The target is a methylated-DNA--[protein]-cysteine S-methyltransferase from an unclassified Nitrospirota bacterium.

Target sequence: MSIVVKTDWGWIGVRATDRGIARVVLPCRRRADALSEIAPARSPSPSGRGEGEGVAVRLEKRAISLLADYFRTGRMDWNLPLDLGGATDFEKVVWQAARGIPPGSVVTYGEMARRIGKPGAARAVGRALGRNPVPVAVPCHRIVGANGRLTGFSAPGGVELKARLIFHERAYGRE

Starting minibinder: MEDEERKARLRAEFYLNMYRFVMVEDEFERAKDEKEKRRILRKARKYYRRVRKLAKNLDDTDEAVKRFRKLIKKLRKEMR

Backbone model:
């Protein structure tokens, strides 16, 4: 089962497995849109049995609380496990490097490529960031184009949301 | 009820100007002298004026504008 809650920015959602948070949905105007974005984990467990369902629900509750606080304050101390099953090794490397960018700071796609030891791979970095299933927890919005140009953001809301997230962190999260 | 497409465009422009301030703030941190800092602060104030104008046509932006004003006051204080 997944959790969707309303914030001042709109409806957010999370989905977890017994291994960690697998999906984060950024604010949507309508609850139905947030639910649609969480698929395919919309099917609840038929029996409600098993420790995995209990673990996943507890992780989802903790994650949604952290995210709700983030949208209120711009601060995030993500200490929950992530379940990035199905991701390529390259995607995992890119996403892990992105977690090292502090709130309110930005780096370019080229700098990210350099940080992961693959200079010249900026386009591939951008593709990997576009496939990020757990935005905010993996802060893909903190990677921008040359000279600070905002490009590509596959979440609903597009580059507007990317801009909003960065400013939110600058206004609050650099305390 | 207002045109959703128009509001979406205005909100996008609002947050893009907010983001441009983030870039200007980074520029201010790198500035070498008071003349350069003063030039950068004028740019920041330009973005703030744009944000205030856009906010008149948007609901739910007052807190963000207040925070932007606080950030500009902080930069003004750091001039010396």
């Amino acid at each position: 089962m997944s959790i969707v809650v309303k914030t001042d920015w709109g409806w957010i959602g999370v989905r977890a497995t017994d291994r960690g948070i697998a999906r984060v949905v950024l604010p949507c105007r309508r609850r139905a849109d947030a639910l649609s974005e969480i698929a395919p984990a919309r099917s609840p467990s038929p029996s409600g049995r098993g420790e995995g369902e209990g673990v996943a629900v507890r992780l989802e509750k903790r994650a949604i609380s952290l995210l709700a606080d983030y949208f209120r304050t711009g601060r995030m101390d993500w200490n929950l496990p992530l379940d990035l099953g199905g991701a390529t090794d390259f995607e995992k490397v890119v996403w892990q490097a992105a977690r090292g960018i502090p709130p309110g700071s930005v780096v370019t796609y080229g700098e990210m490529a350099r940080r992961i030891g693959k200079p010249g791979a900026a386009r591939a970095v951008g593709r990997a960031l576009g496939r990020n299933p757990v935005p905010v927890a993996v802060p893909c919005h903190r990677i921008v184009g040359a000279n600070g140009r905002l490009t590509g953001f596959s979440a609903p809301g597009g580059v507007e949301l990317k801009a909003r997230l960065i400013f939110h962190e600058r206004a609050y999260g650099r305390e | 009820m207002e045109d959703e497409e128009r509001k979406a465009r205005l909100r996008a422009e609002f947050y893009l100007n907010m983001y441009r301030f983030v870039m200007v703030e980074d520029e201010f941190e790198r500035a070498k002298d008071e003349k350069e800092k003063r030039r950068i602060l004028r740019k920041a104030r330009k973005y703030y004026r744009r944000v205030r104008k856009l906010a008149k046509n948007l609901d739910d932006t007052d807190e963000a504008v207040k925070r932007f004003r606080k950030l500009i006051k902080k930069l003004r204080k750091e001039m010396r």

All structures and binding effects described here come from computation, not from measurement.

## Mutant 1

What does A8F, in the binder's first helix, do to the starting design? The calculation disfavors it. Neither Ala8 nor the much larger phenylalanine keeps a steady contact with the target, so the contacts leave the loss unexplained.

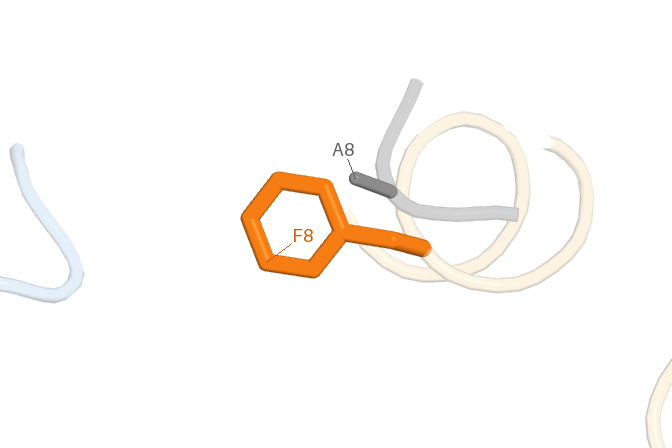
A8F, with the old side chain gray and the new one orange; target residues, blue in these close-ups, are too distant to appear here. Only one of the repeated predictions is pictured each time, with dashes for its possible hydrogen bonds; only those that persist from model to model count as bonds in the text.

## Mutant 2

How does D26S, further along helix 1, fare? It is disfavored. Asp26 forms a salt bridge with the target's Arg170, which the small, neutral serine only grazes. The binder's Glu29 picks up a bridge to that arginine, apparently without making up the difference.

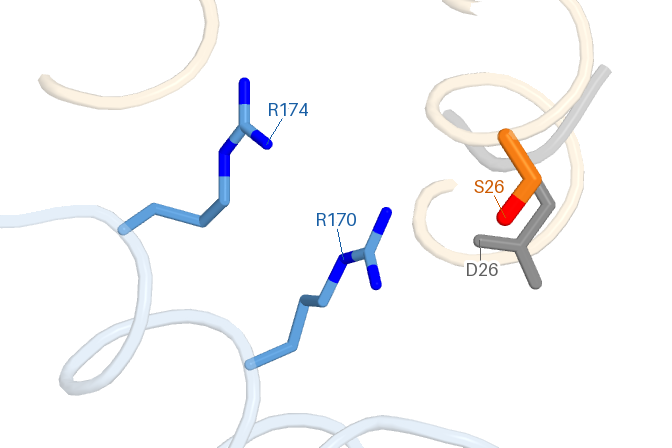
D26S beside the target's Arg170 and Arg174.

## Mutant 3

What follows from F68M in helix 3? The calculation disfavors this replacement. Phe68 packs against the target's Phe167, whereas methionine hardly reaches it, and the binder's Val22 loses contact with the target's Ile166. A rigid aromatic ring probably fills this space better than a flexible chain.

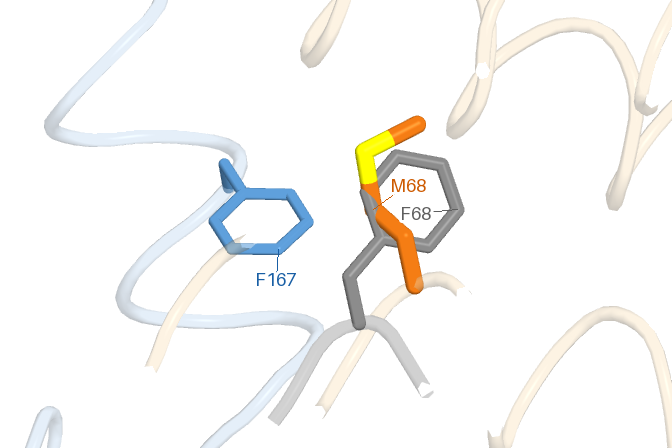
F68M beside the target's Phe167.

## Mutant 4

How is V22Y, in helix 1, judged? It is strongly disfavored. Val22 nestles against the target's Ile166, Phe167 and Arg170. Tyrosine keeps the latter two, with a backbone hydrogen bond to Arg170, but loses Ile166. Some new contacts appear elsewhere, while the binder's Tyr19, Glu25 and Leu71 lose their packing on the target's Ala163, Arg170 and Phe167, respectively. The ring seems too bulky to fit without disturbing its neighbors.

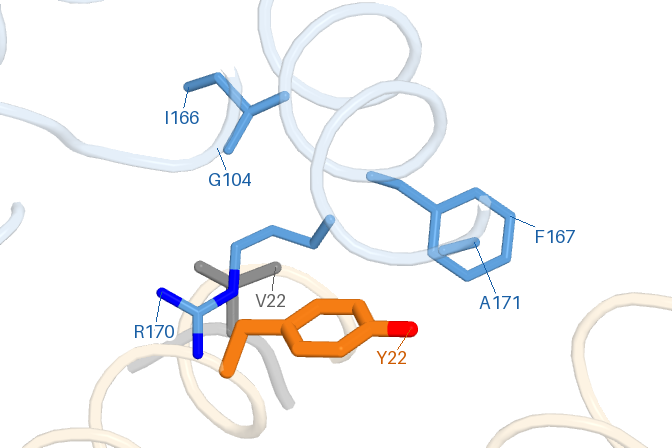
V22Y among the target's Gly104, Ile166, Phe167, Arg170 and Ala171.

## Mutant 5

What is the effect of E63F in helix 3? The calculation strongly disfavors it. Glu63 only brushes the target's Tyr172, and phenylalanine finds no steady partner. The binder's Met23 gains packing on the target's Gly148, but these small changes do not explain so large a loss.

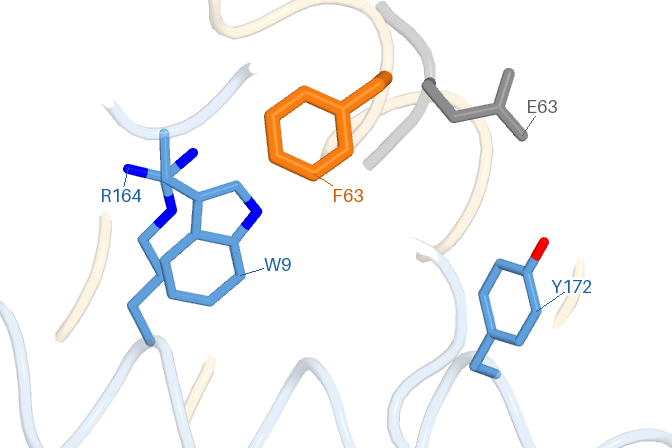
E63F with the target's Trp9, Arg164 and Tyr172.

## Mutant 6

What comes of E25D in helix 1? This mutant is favored by the calculation and becomes the working design. Glu25 both packs on the target's Arg170 and forms a salt bridge with it; aspartate keeps just the bridge. The shorter side chain may hold the same charge pair with less flexibility to give up on binding.

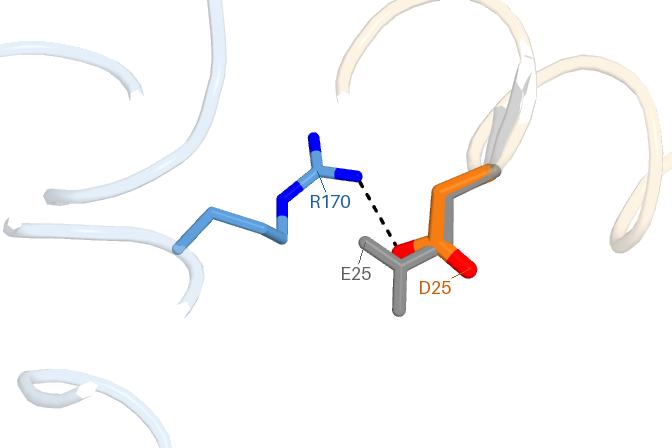
E25D beside the target's Arg170.

## Mutant 7

How does L71M, in helix 3, compare with the new working design? It comes out about even and is not kept. Leu71 packs on the target's Phe167 and Ala171, and methionine does the same while also reaching Arg170. Either hydrophobic side chain appears to serve.

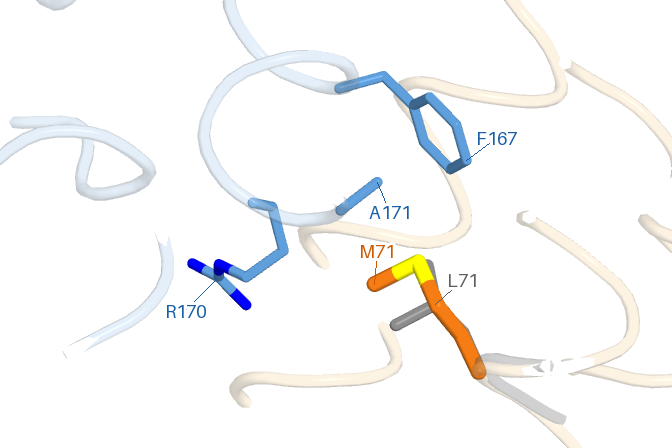
L71M with the target's Phe167, Arg170 and Ala171.

## Mutant 8

What about E4D, near the start of helix 1? The calculation is essentially indifferent, and Glu4 stays. The replacement preserves the charge, and neither side chain touches the target steadily.

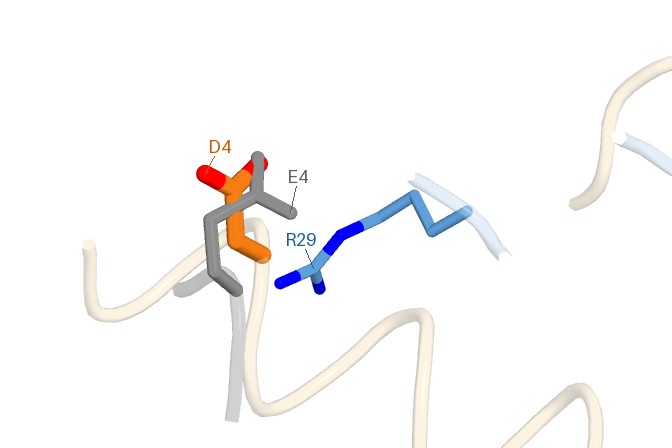
E4D with the target's Arg29.

## Mutant 9

What happens when A12Y and D26Y in helix 1 join R67N in helix 3? The combination is strongly disfavored. In the working design, Ala12 packs on the target's Glu160, Asp26 pairs with Arg170, and Arg67 lies against Ala171 and Tyr172. The mutant yields no reliable binding arrangement, so its contacts cannot be read and no single replacement can be blamed.

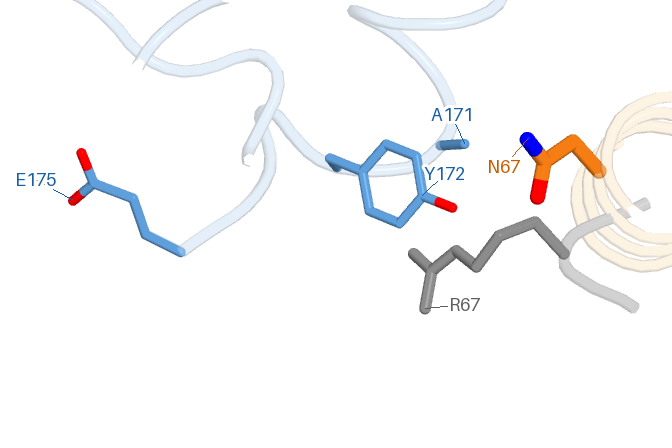
R67N with the target's Ala171, Tyr172 and Glu175.

## Mutant 10

How do A12K, K35R and F68A, one in each helix, fare together? The calculation strongly disfavors them. Lys12 packs on the target's Glu160 as alanine did, and position 35 makes no steady contact either way. Ala68, however, loses the target's Phe167. The binder's Leu71 also lets go of Phe167 and Ala171, and its Val22 of Ile166, although its Ala64 now meets Phe167. Given the result for F68M, the missing ring is the likeliest cause, though it is not isolated here.

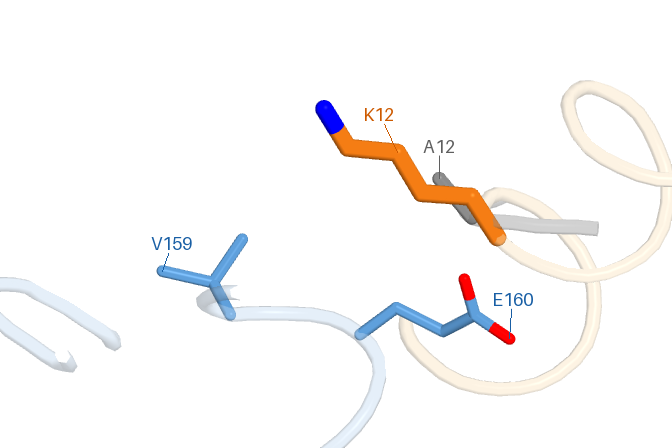
A12K beside the target's Val159 and Glu160.

## Mutant 11

Where does R11N, in helix 1, leave the design? It is neither favored nor disfavored, and is not adopted. In the working design Arg11 only skims the target's Glu160, so little seems lost when asparagine makes no steady contact.

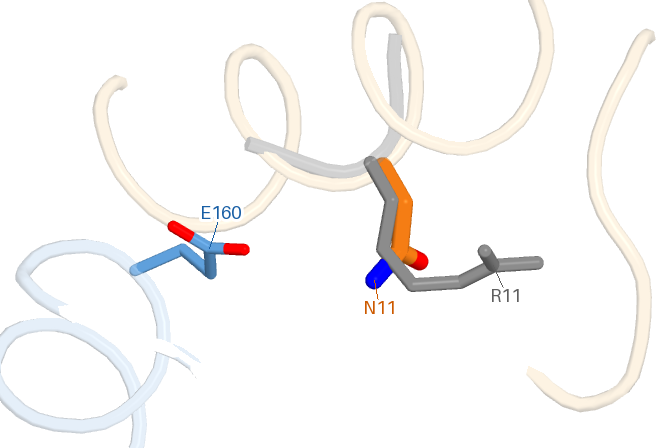
R11N beside the target's Glu160.

## Mutant 12

What results from A12P and Y15S in helix 1 with R67L in helix 3? This mutant is heavily disfavored. The binder shifts on the target. Pro12 leaves the target's Glu160 and grazes Leu150. Ser15 packs on Glu160 but lacks the tyrosine's hydrogen bond and packing with Arg164, and Leu67 moves from Ala171 and Tyr172 to Arg164 and Phe167.

Despite new contacts elsewhere, the binder's Tyr19 loses its hydrogen bond to the target's Gly148 backbone and its packing on Ala163 and Ile166. Proline may distort the helix, but the replacements cannot be judged separately.

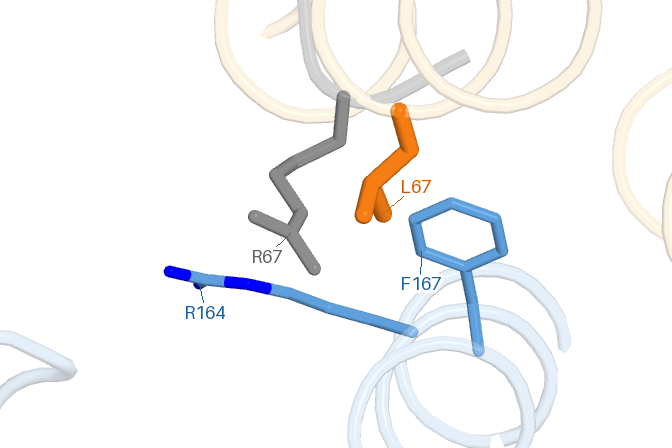
R67L with the target's Arg164 and Phe167, the old binder laid onto the new pose.

## Mutant 13

What does R67Q do on its own in helix 3? The calculation finds little difference, so Arg67 remains. Glutamine gives up packing on the target's Ala171 but still lies against Tyr172 and hydrogen-bonds to it. A positive charge seems unnecessary here.

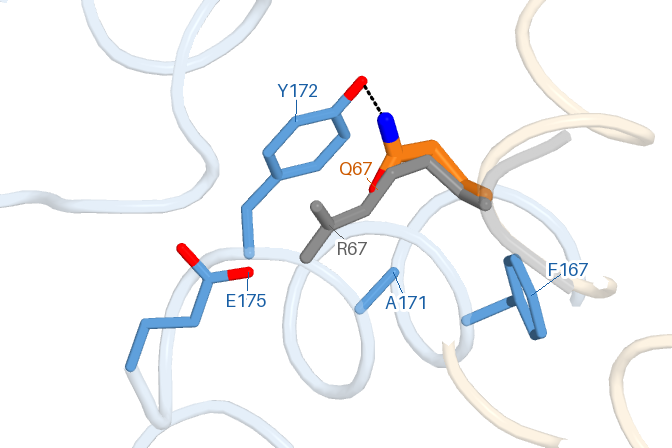
R67Q with the target's Phe167, Ala171, Tyr172 and Glu175.

## Mutant 14

How are A8V and D25E in helix 1 judged alongside L71R in helix 3? They are disfavored. Val8 loses alanine's faint touch on the target's Glu160, and Glu25 keeps the bridge to Arg170 but undoes an earlier gain. Arg71 abandons the target's Phe167 and Ala171 and brings its positive charge close to Arg170. Repulsion and lost hydrophobic packing plausibly add to the cost of the reversal.

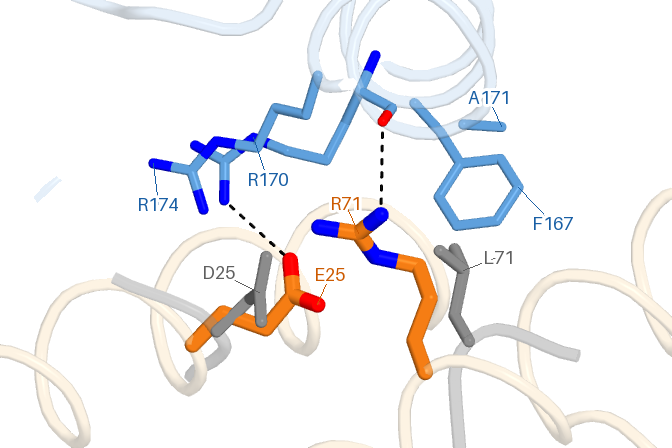
L71R and D25E with the target's Phe167, Arg170, Ala171 and Arg174.

## Mutant 15

What is the verdict on M23Q and D25E in helix 1 with R67Q in helix 3? The calculation disfavors the set. Gln23 trades methionine's light contact with the target's Val106 and Gly148 for a hydrogen bond to the Asn147 backbone. Glu25 bridges to and packs on Arg170, while Gln67 keeps Ala171 and Tyr172, hydrogen-bonding to the latter. Since R67Q alone is neutral, the return to Glu25 may explain the loss; the share of M23Q is unknown.

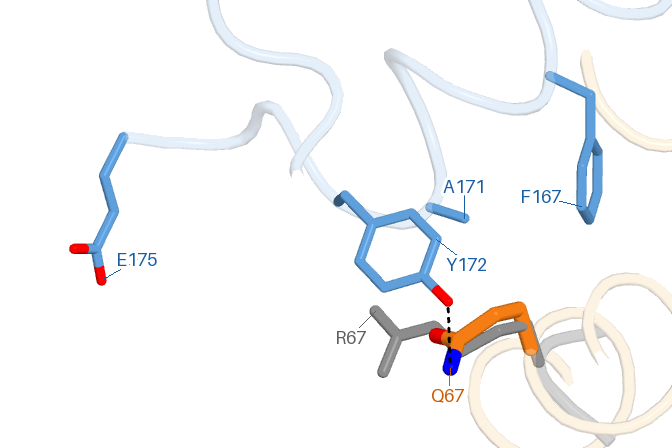
R67Q with the target's Phe167, Ala171, Tyr172 and Glu175.

## Mutant 16

What do R67K, F68L and L71P, all in helix 3, do together? They are strongly disfavored by the calculation. Lys67 loses the target's Ala171 but packs on and hydrogen-bonds to Tyr172, and Leu68 still meets Phe167. Pro71 loses both Phe167 and Ala171. In the binder's first helix, Val22 parts from the target's Ile166 and Asp25 from Arg170. A helix-breaking proline and the loss of the aromatic ring could both contribute.

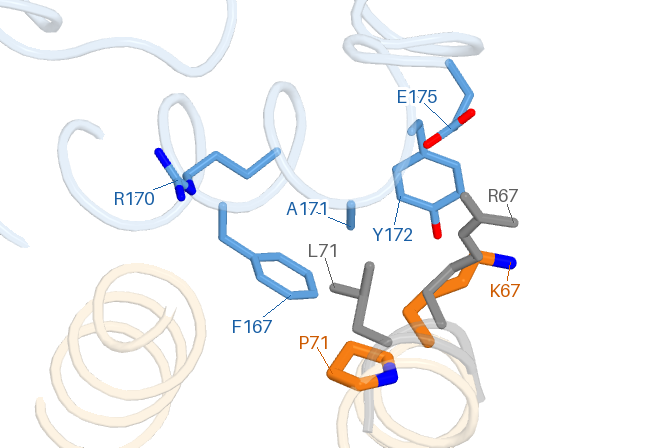
R67K and L71P with the target's Phe167, Arg170, Ala171, Tyr172 and Glu175.

## Mutant 17

How do A12K and D26L in helix 1 fare with K66R in helix 3? The calculation favors this mutant, which becomes the working design. Lys12 only grazes the target's Val159 and Glu160, and position 66 has no steady contact before or after. Leu26 exchanges the salt bridge with the target's Arg170 for packing against it.

The binder's Asp25 adds packing and a salt bridge with the target's Arg174, and its Met23 settles on Val106. Meanwhile, the binder's Val22 loses a backbone hydrogen bond to Arg170, and its Arg67 stops packing on Tyr172. Leucine may cover the arginine's hydrocarbon stem as serine could not, but no replacement can be credited alone.

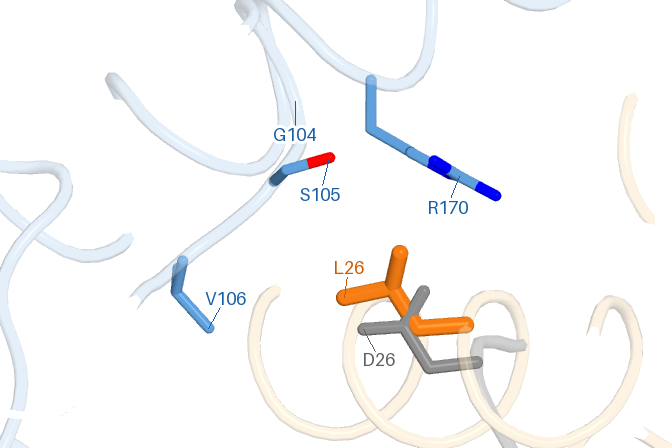
D26L with the target's Gly104, Ser105, Val106 and Arg170.

## What the target wants

The best design overall is mutant 17, carrying A12K, E25D, D26L and K66R. The calculation strongly favors it over the start and models its interface with confidence.

Final sequence: MEDEERKARLRKEFYLNMYRFVMVDLEFERAKDEKEKRRILRKARKYYRRVRKLAKNLDDTDEAVRRFRKLIKKLRKEMR

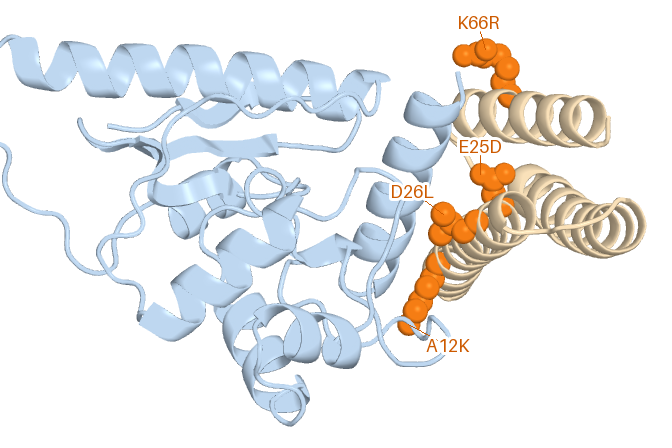
The final complex, with the target pale blue, the binder pale orange and side chains that differ from the start as orange spheres.

The predictions favor a snug hydrophobic cluster around the target's Phe167, built from the binder's Met18, Phe21, Val22, Phe68 and Leu71. They prefer compact valine at 22, an aromatic ring at 68, and leucine or methionine at 71. Nearby, the binder's Tyr15 and Tyr19 pack and hydrogen-bond with the target's Arg164 and Gly148, respectively, though neither is tested alone.

For the target's Arg170 and Arg174, the predictions favor acidic partners, especially a short aspartate at binder position 25, supported in the final model by Glu29 and Glu78. Position 26 can trade its charge for leucine packing, at least in the combination tried, and position 67 accepts arginine or glutamine.

The calculation argues against tyrosine at 22, serine at 26, loss of the ring at 68, and phenylalanine at 8 or 63. Helical prolines and an arginine at 71 also look unfavorable, although they appear only alongside other replacements.